Designing a minibinder against small nuclear ribonucleoprotein G

The starting design is a helical minibinder of 89 residues. It lays its first two helices across the strands and adjoining loops of its target, small nuclear ribonucleoprotein G from flowering plants (Mesangiospermae). All structures and binding outcomes described here come from computation, and none from measurement.

Target sequence: MSRSGQPPDLKKYMDKKLQIKLNANRMVVGTLRGFDQFMNLVVDNTVEVNGDEKTDIGMVVLRGNSVVTVEALEPVNRAQ

Starting binder sequence: SDDMALFARIFFNMFFNQGMSPERVVRLMAKLIVNFGGKVDEEFIEELIEEFEKLMEGVDLDSEEDQQKVLDMMLKMLEKLREYAERNQ

Computed backbone of the complex, before any changes:
């Protein structure tokens, strides 16, 4: 994992469907549309998953300090 | 508010560091804001896109001062979108 002050290179995840684990064991699935240096994320077509319940929440901003893991659900971009 | 400043910084990064076009930036801003409630019309979005493109005719992105002008404009656009959407709930 990258050190504080520098986000992981999220460029390879642009426009990809991601599974994102958040604090308090929350999870969302959505398409990455943008990010900043603090790992704040703009995610579109976002579904929050809670057990069997799925809630469409549209386009949201996820705060970087709430993001625990990011996993691509489709092949990532090869460019750096 | 603090949320609008956060959004402006993220969209600035998308524009400046990721090469996203002014049109796509404004349309994603609008989509984000409308998700909080209300609506904006296409004509208003097109006006904002034109404003963004006009600003870019006069800026030098190697200049930190001009980068700040673009960031400030993005913040103002997000605030205009929010106000428009709030009036059109």
């Amino acid at each position: 994992m990258s050190r504080s002050g520098q986000p992981p290179d999220l460029k390879k995840y642009m426009d990809k469907k991601l599974q994102i684990k958040l604090n308090a064991n929350r999870m969302v699935v959505g398409t990455l549309r943008g990010f900043d240096q603090f790992m704040n994320l703009v995610v579109d077509n976002t579904v929050e998953v809670n057990g069997d319940e799925k809630t469409d929440i549209g386009m949201v901003v996820l705060r970087g300090n709430s993001v625990v893991t990011v996993e691509a659900l489709e092949p990532v971009n090869r460019a750096q | 508010s603090d949320d609008m400043a956060l959004f402006a910084r993220i969209f600035f990064n998308m524009f400046f560091n990721q090469g996203m076009s002014p049109e796509r930036v404004v349309r994603l801003m609008a989509k984000l804001i409308v998700n909080f409630g209300g609506k904006v019309d296409e004509e208003f979005i097109e006006e904002l896109i034109e404003e963004f493109e006009k600003l870019m005719e006069g800026v030098d992105l190697d200049s930190e001062e001009d980068q700040q002008k673009v960031l400030d404009m993005m913040l103002k656009m997000l605030e205009k979108l929010r106000e428009y959407a709030e009036r059109n709930q």

On binder helix 1, Phe7 rests against target Val61, and Ile10 lies among target Phe35, Asp36, Asn40, Val42 and Val61. Binder Asn13 hydrogen-bonds to the backbone of target Phe35, while binder Gln18 touches target Met14 and Phe35. Binder Asp3 and Arg9 form salt bridges with target Arg63 and Asp36, respectively.

On binder helix 2, Leu32 covers target Met59, Val60 and Val61, and Asn35 hydrogen-bonds to the backbone of target Ile57 and Met59. Binder Arg24 pairs with target Asp15, and binder Lys31 with target Asp44.

Every edit is to the binder. Each variant is made from, and compared with, the parent sequence, meaning the best design so far.

1. With p.Leu6Asn/p.Leu32Phe, the modelled interface deteriorates. On helix 1, Leu6 lies against target Asn40 and Arg63, whereas the polar Asn6 only grazes Arg63. On helix 2, Phe32 meets the same target residues as leucine, Met59, Val60 and Val61. The binder shifts, however, and its Ile10 loses target Phe35, Asp36 and Val42, while its Phe11 and Met14 pick up contacts. Either edit could be responsible, and neither is kept.

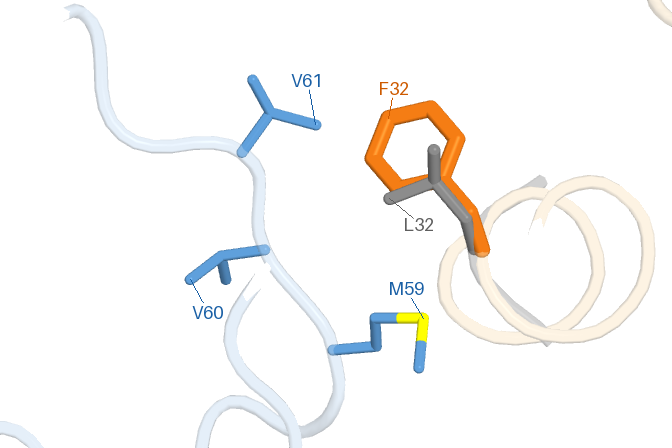
The p.Leu32Phe edit beside target Met59, Val60 and Val61, with the old side chain gray, the new one orange and target residues blue, as in all close-ups. Only one of the repeated predictions is pictured each time, with dashes for its possible hydrogen bonds; only those that persist from model to model count as bonds in the text.

2. The pair p.Phe7Tyr/p.Met77Leu improves the modelled interface. Tyr7 adds a hydroxyl to the aromatic ring and stays against target Val61. Position 77, on helix 4, has no lasting contact with the target as either residue, and binder Ile10 loses its contact with target Val42. The contacts do not explain the gain, and neither edit can be credited alone. Both enter the parent sequence.

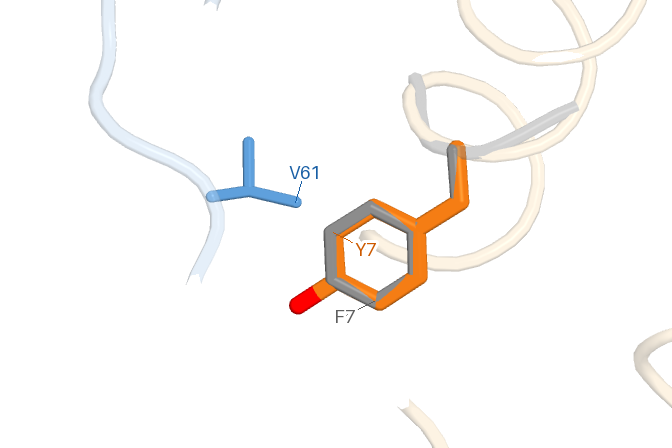
The p.Phe7Tyr edit next to target Val61.

3. For p.Met14Leu/p.Leu32Phe, the modelled interface deteriorates sharply. Binder Leu14, on helix 1, still sits on target Gly34, and Phe32 still covers target Met59 to Val61. Binder Leu28 and Asn35 gain contact with target Met59, but binder Ile10 loses target Phe35, as in variant 1. A bulky ring at 32 may disturb the seating of helix 1, though a branched leucine may also fit poorly where the flexible methionine lay. The parent sequence stands.

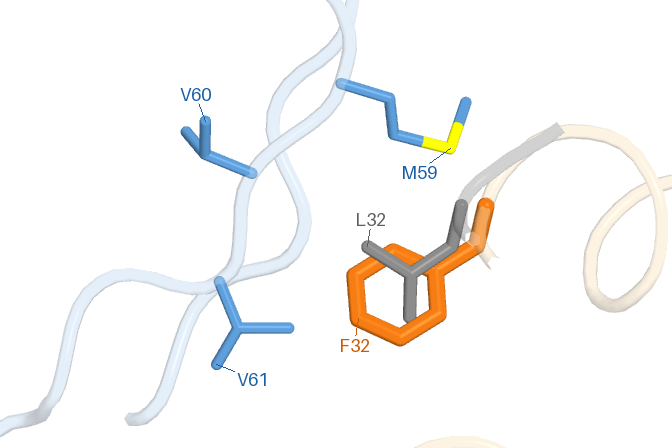
The p.Leu32Phe edit with target Met59, Val60 and Val61.

4. The single edit p.Leu32Ile makes the modelled interface deteriorate. Ile32 keeps target Met59 and reaches Val42, but gives up Val60 and Val61. Binder Leu28 gains target Met59, while binder Asn35 loses target Gly58. Isoleucine is as large and as hydrophobic as leucine but branches closer to the backbone, so shape is the likely cause. Leu32 stays.

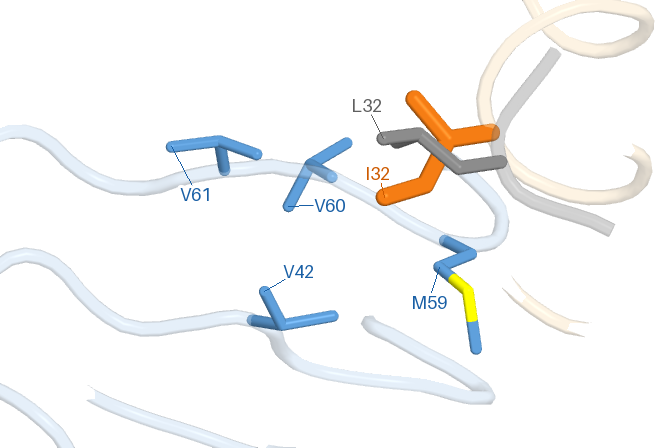
The p.Leu32Ile edit among target Val42, Met59, Val60 and Val61.

5. Under p.Ile10Val/p.Leu32Ile, the modelled interface deteriorates. Valine, one carbon smaller than isoleucine, holds target Phe35 and Asn40 from helix 1 but loses Asp36. Ile32 now touches only target Met59. Because p.Leu32Ile is unfavorable by itself, this variant says little about valine at 10. Both edits are dropped.

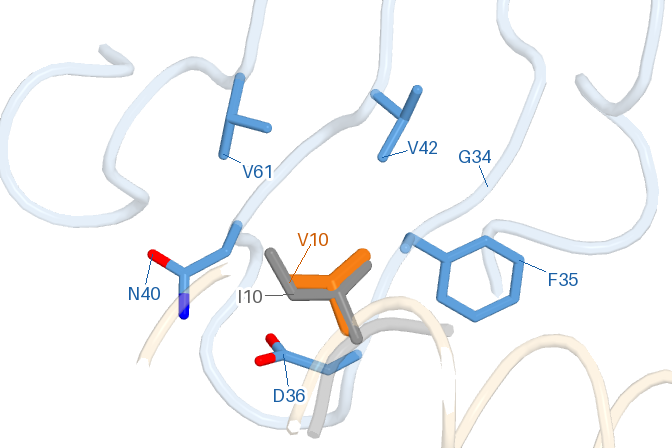
The p.Ile10Val edit with target Gly34, Phe35, Asp36, Asn40, Val42 and Val61.

6. With p.Gln18Leu, the modelled interface improves. In the parent sequence, Gln18 on helix 1 touches only target Phe35, whereas Leu18 lies against both target Met14 and Phe35. These side chains form a nonpolar patch, and covering it with hydrocarbon probably pays better than bringing up an amide, which is costly to remove from water. Leu18 is carried forward.

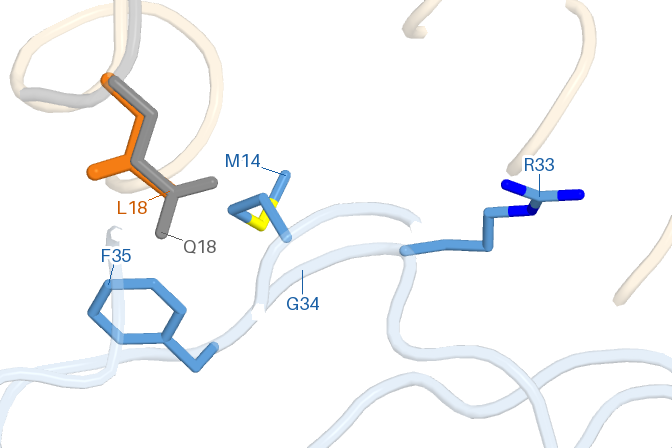
The p.Gln18Leu edit near target Met14, Arg33, Gly34 and Phe35.

7. After p.Leu32Lys, the modelled interface deteriorates greatly. Lys32 still runs along target Met59 and Val60 but loses Val61. Its charged tip finds no partner, and placing a charge on this hydrophobic stretch is probably expensive. Gains on helix 1, including a salt bridge from binder Arg9 to target Asp36, do not compensate. The edit is discarded.

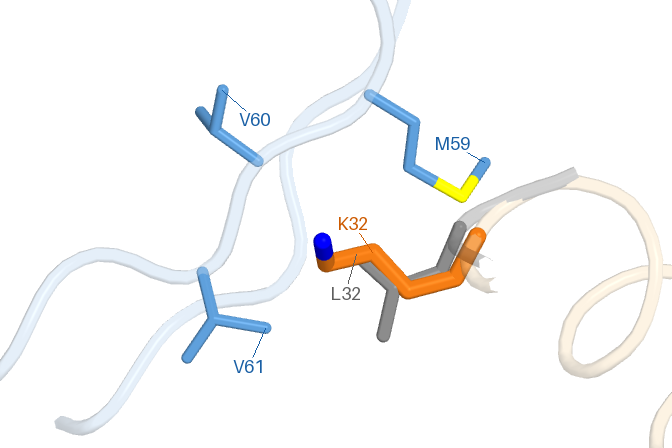
The p.Leu32Lys edit beside target Met59, Val60 and Val61.

8. The charge reversal p.Arg24Glu causes the modelled interface to deteriorate. In the parent sequence, Arg24 on helix 2 sits near the similarly charged target Arg33, so an acid might seem a better match. Yet Glu24 forms no stable contact with the target. Target Asp15, the arginine's partner in the starting design, may favor a positive charge here, although the present contacts do not establish this. Arg24 is retained.

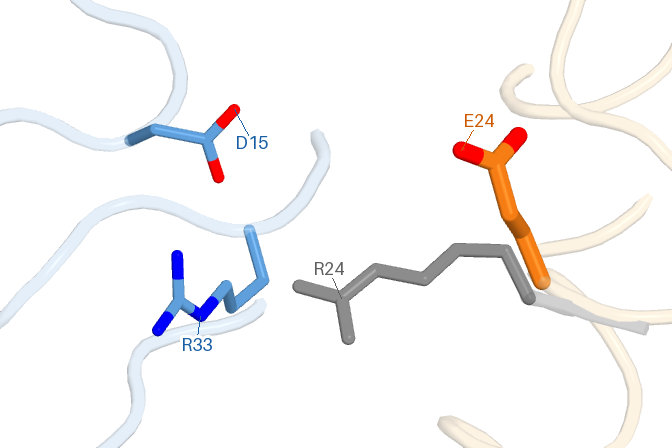
The p.Arg24Glu edit with target Asp15 and Arg33.

9. The edit p.Ile10Leu leaves the modelled interface essentially unchanged. Leu10 keeps target Phe35, Asp36 and Asn40 and adds Val42 and Val61, while binder Met14 also reaches target Val42. The site seems to accept either isomer, and touching more residues need not mean stronger predicted binding. The parent sequence keeps Ile10.

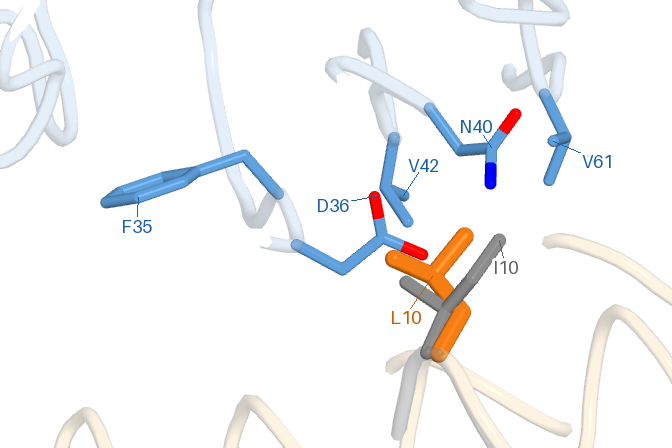
The p.Ile10Leu edit among target Phe35, Asp36, Asn40, Val42 and Val61.

10. With p.Leu48Ala, the modelled interface holds about level. Position 48 is on helix 3, and neither side chain engages the target, which probably explains the indifference. The edit is not adopted.

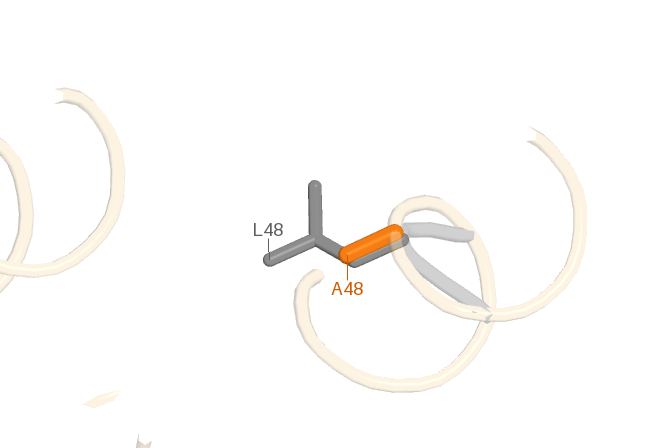
The p.Leu48Ala edit, with no target residue near enough to be drawn.

11. For p.Leu18Phe, the modelled interface deteriorates markedly. Phe18 keeps target Phe35 but trades target Met14 for Lys11. Being hydrophobic is apparently not sufficient here: the large, flat ring may be unable to settle against Met14 and Phe35 together as leucine does. Leu18 stays.

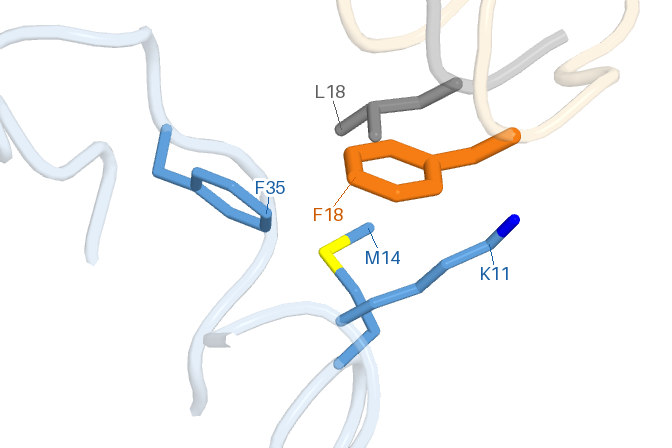
The p.Leu18Phe edit near target Lys11, Met14 and Phe35.

12. Combining p.Leu18Ala/p.Arg24Pro makes the modelled interface deteriorate severely. Ala18 leaves target Met14 and Phe35 and merely brushes Lys11, while Pro24 has no lasting target contact. Helix 1 gains some contacts, but helix 2 loosens: binder Leu32 loses target Val60, and binder Asn35 loses target Gly58 and its hydrogen bond to Ile57. Alanine is probably too short for the patch, and proline, lacking a backbone NH, may distort helix 2. Their shares cannot be separated, and neither is kept.

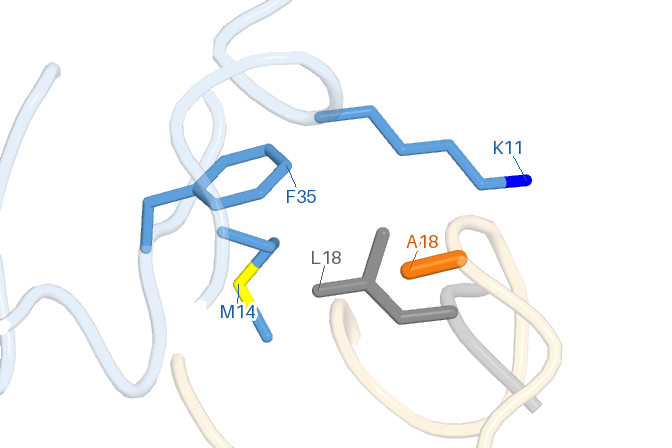
The p.Leu18Ala edit with target Lys11, Met14 and Phe35.

13. With p.Tyr7Ile/p.Arg24Ala, the modelled interface deteriorates. Ile7 still touches target Val61, and Ala24 makes no steady contact. Binder Leu6 and Ile10 gain target Asn40 and Val42, respectively, so the contacts offer no clear explanation. The result agrees with variant 8 in suggesting that Arg24 is useful, but losing the aromatic ring at 7 could matter too. The parent sequence is unchanged.

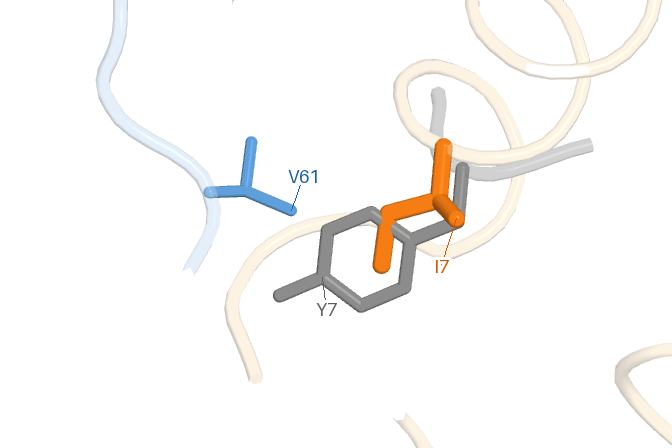
The p.Tyr7Ile edit next to target Val61.

14. The edit p.Leu18Ser brings a large deterioration in the modelled interface. Small, polar Ser18 loses target Met14 and Phe35 and finds no replacement. Binder Asn13 also loses its hydrogen bond to the backbone of target Phe35, suggesting that leucine helps hold this part of helix 1 in place. Leu18 is retained.

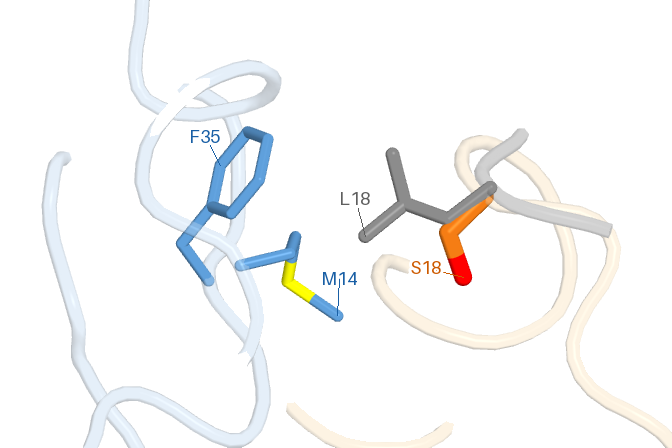
The p.Leu18Ser edit beside target Met14 and Phe35.

15. Under p.Leu18Glu/p.Asn35Glu, the modelled interface deteriorates drastically. The binder can no longer be placed on the target with confidence, so no new contacts can be described. Glu18 would bring a charge to the nonpolar patch at target Met14 and Phe35. Binder Glu35, on helix 2, lacks the hydrogen-bond donor that asparagine can offer the backbone of target Ile57 and Met59. Either change could be damaging, and both are dropped.

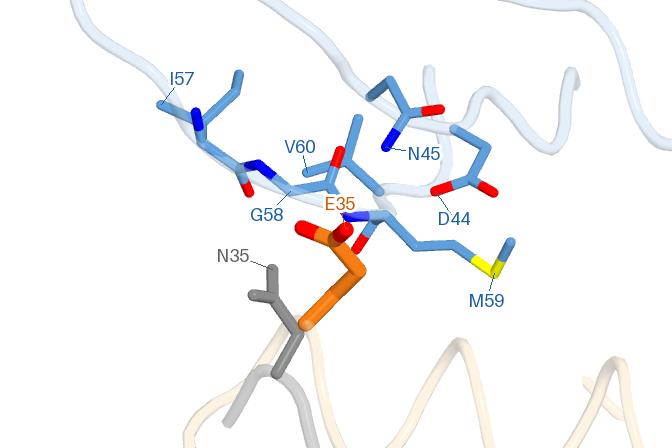
The p.Asn35Glu edit, with the variant laid onto the parent's pose, near target Asp44, Asn45, Ile57, Gly58, Met59 and Val60.

16. With p.Leu18Gln/p.Leu32Asn, the modelled interface deteriorates steeply. Gln18 touches target Met14 and Phe35 and hydrogen-bonds to the Phe35 backbone. Asn32 touches target Met59 and bonds to its backbone, but loses Val60 and Val61, while binder Ile10 loses target Phe35. Variant 6 already favors leucine over glutamine at 18, and Asn32 plausibly adds to the cost. The new hydrogen bonds seem a poor exchange for hydrophobic packing, and both leucines stay.

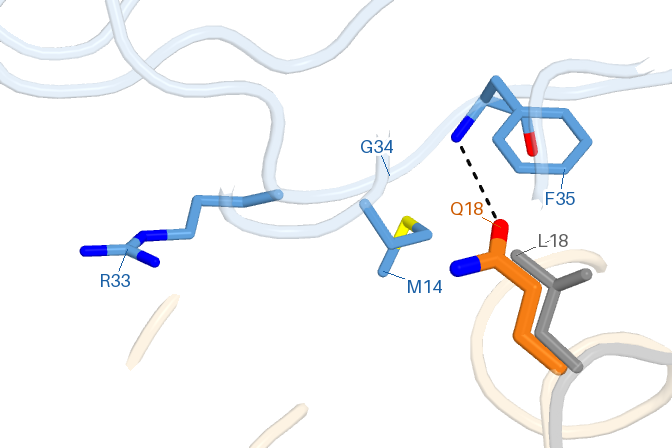
The p.Leu18Gln edit with target Met14, Arg33, Gly34 and Phe35.

17. After p.Leu32Gly, the modelled interface deteriorates heavily. With no side chain, Gly32 has only a glancing contact with target Met59 and none with Val60 or Val61. This probably leaves a gap, and glycine also tends to destabilize helices. Binder Leu6 and Ile10 gain target Asn40 and Val42, respectively, without making up the loss. The edit is discarded.

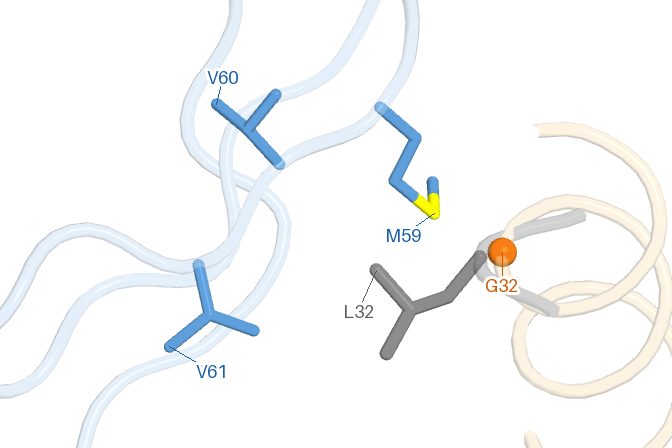
The p.Leu32Gly edit beside target Met59, Val60 and Val61.

18. For p.Lys31Trp, the modelled interface deteriorates. Lys31, on helix 2, lies against target Met59 and Asp44 and forms a salt bridge with the latter. Trp31 keeps only Met59. Lysine probably suits this spot because it offers both a hydrocarbon stem for the methionine and a charge for the acid. Lys31 stays.

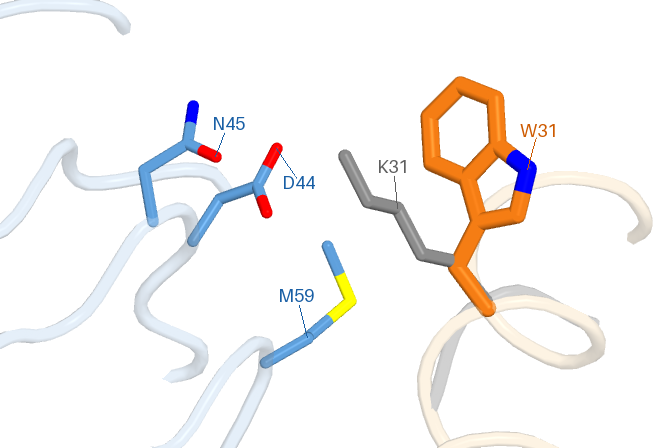
The p.Lys31Trp edit near target Asp44, Asn45 and Met59.

The best design overall is variant 6, which carries p.Phe7Tyr/p.Gln18Leu/p.Met77Leu. Its modelled interface is confidently predicted and improves on that of the starting design.

Final binder sequence: SDDMALYARIFFNMFFNLGMSPERVVRLMAKLIVNFGGKVDEEFIEELIEEFEKLMEGVDLDSEEDQQKVLDMMLKLLEKLREYAERNQ

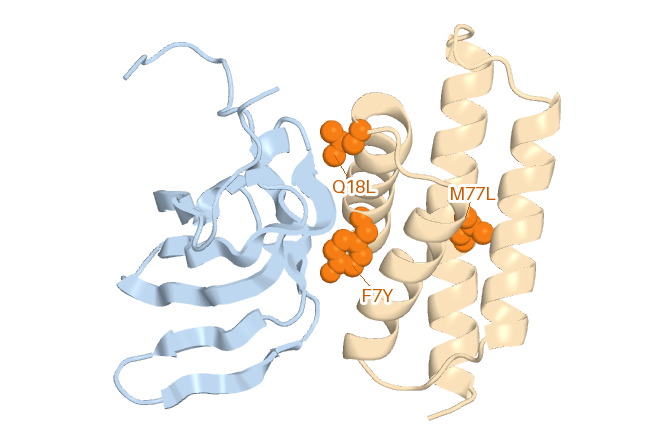
The whole final complex, with the target pale blue, the binder pale orange and side chains that differ from the start as orange spheres.

For this target, the predictions favor a leucine on each of two hydrophobic patches: binder Leu18 against target Met14 and Phe35, and binder Leu32 against target Met59, Val60 and Val61. Fit appears to matter as much as hydrophobicity, since phenylalanine at 18 and isoleucine at 32 both fall short. Binder position 10 accepts isoleucine or leucine against target Phe35, Asp36 and Asn40. Tyr7 over target Val61 is favored only as tested, together with Leu77.

Around this core, the predictions favor Lys31 opposite target Asp44 and Arg24 near target Asp15 and Arg33. The final model also keeps the backbone hydrogen bonds made by binder Asn13 and Asn35 and the salt bridge from binder Asp3 to target Arg63, though none is tested alone. The predictions argue against small, polar or charged residues at 18 and 32, against bulky rings in place of those leucines, and against giving up the positive charge at 24 or 31.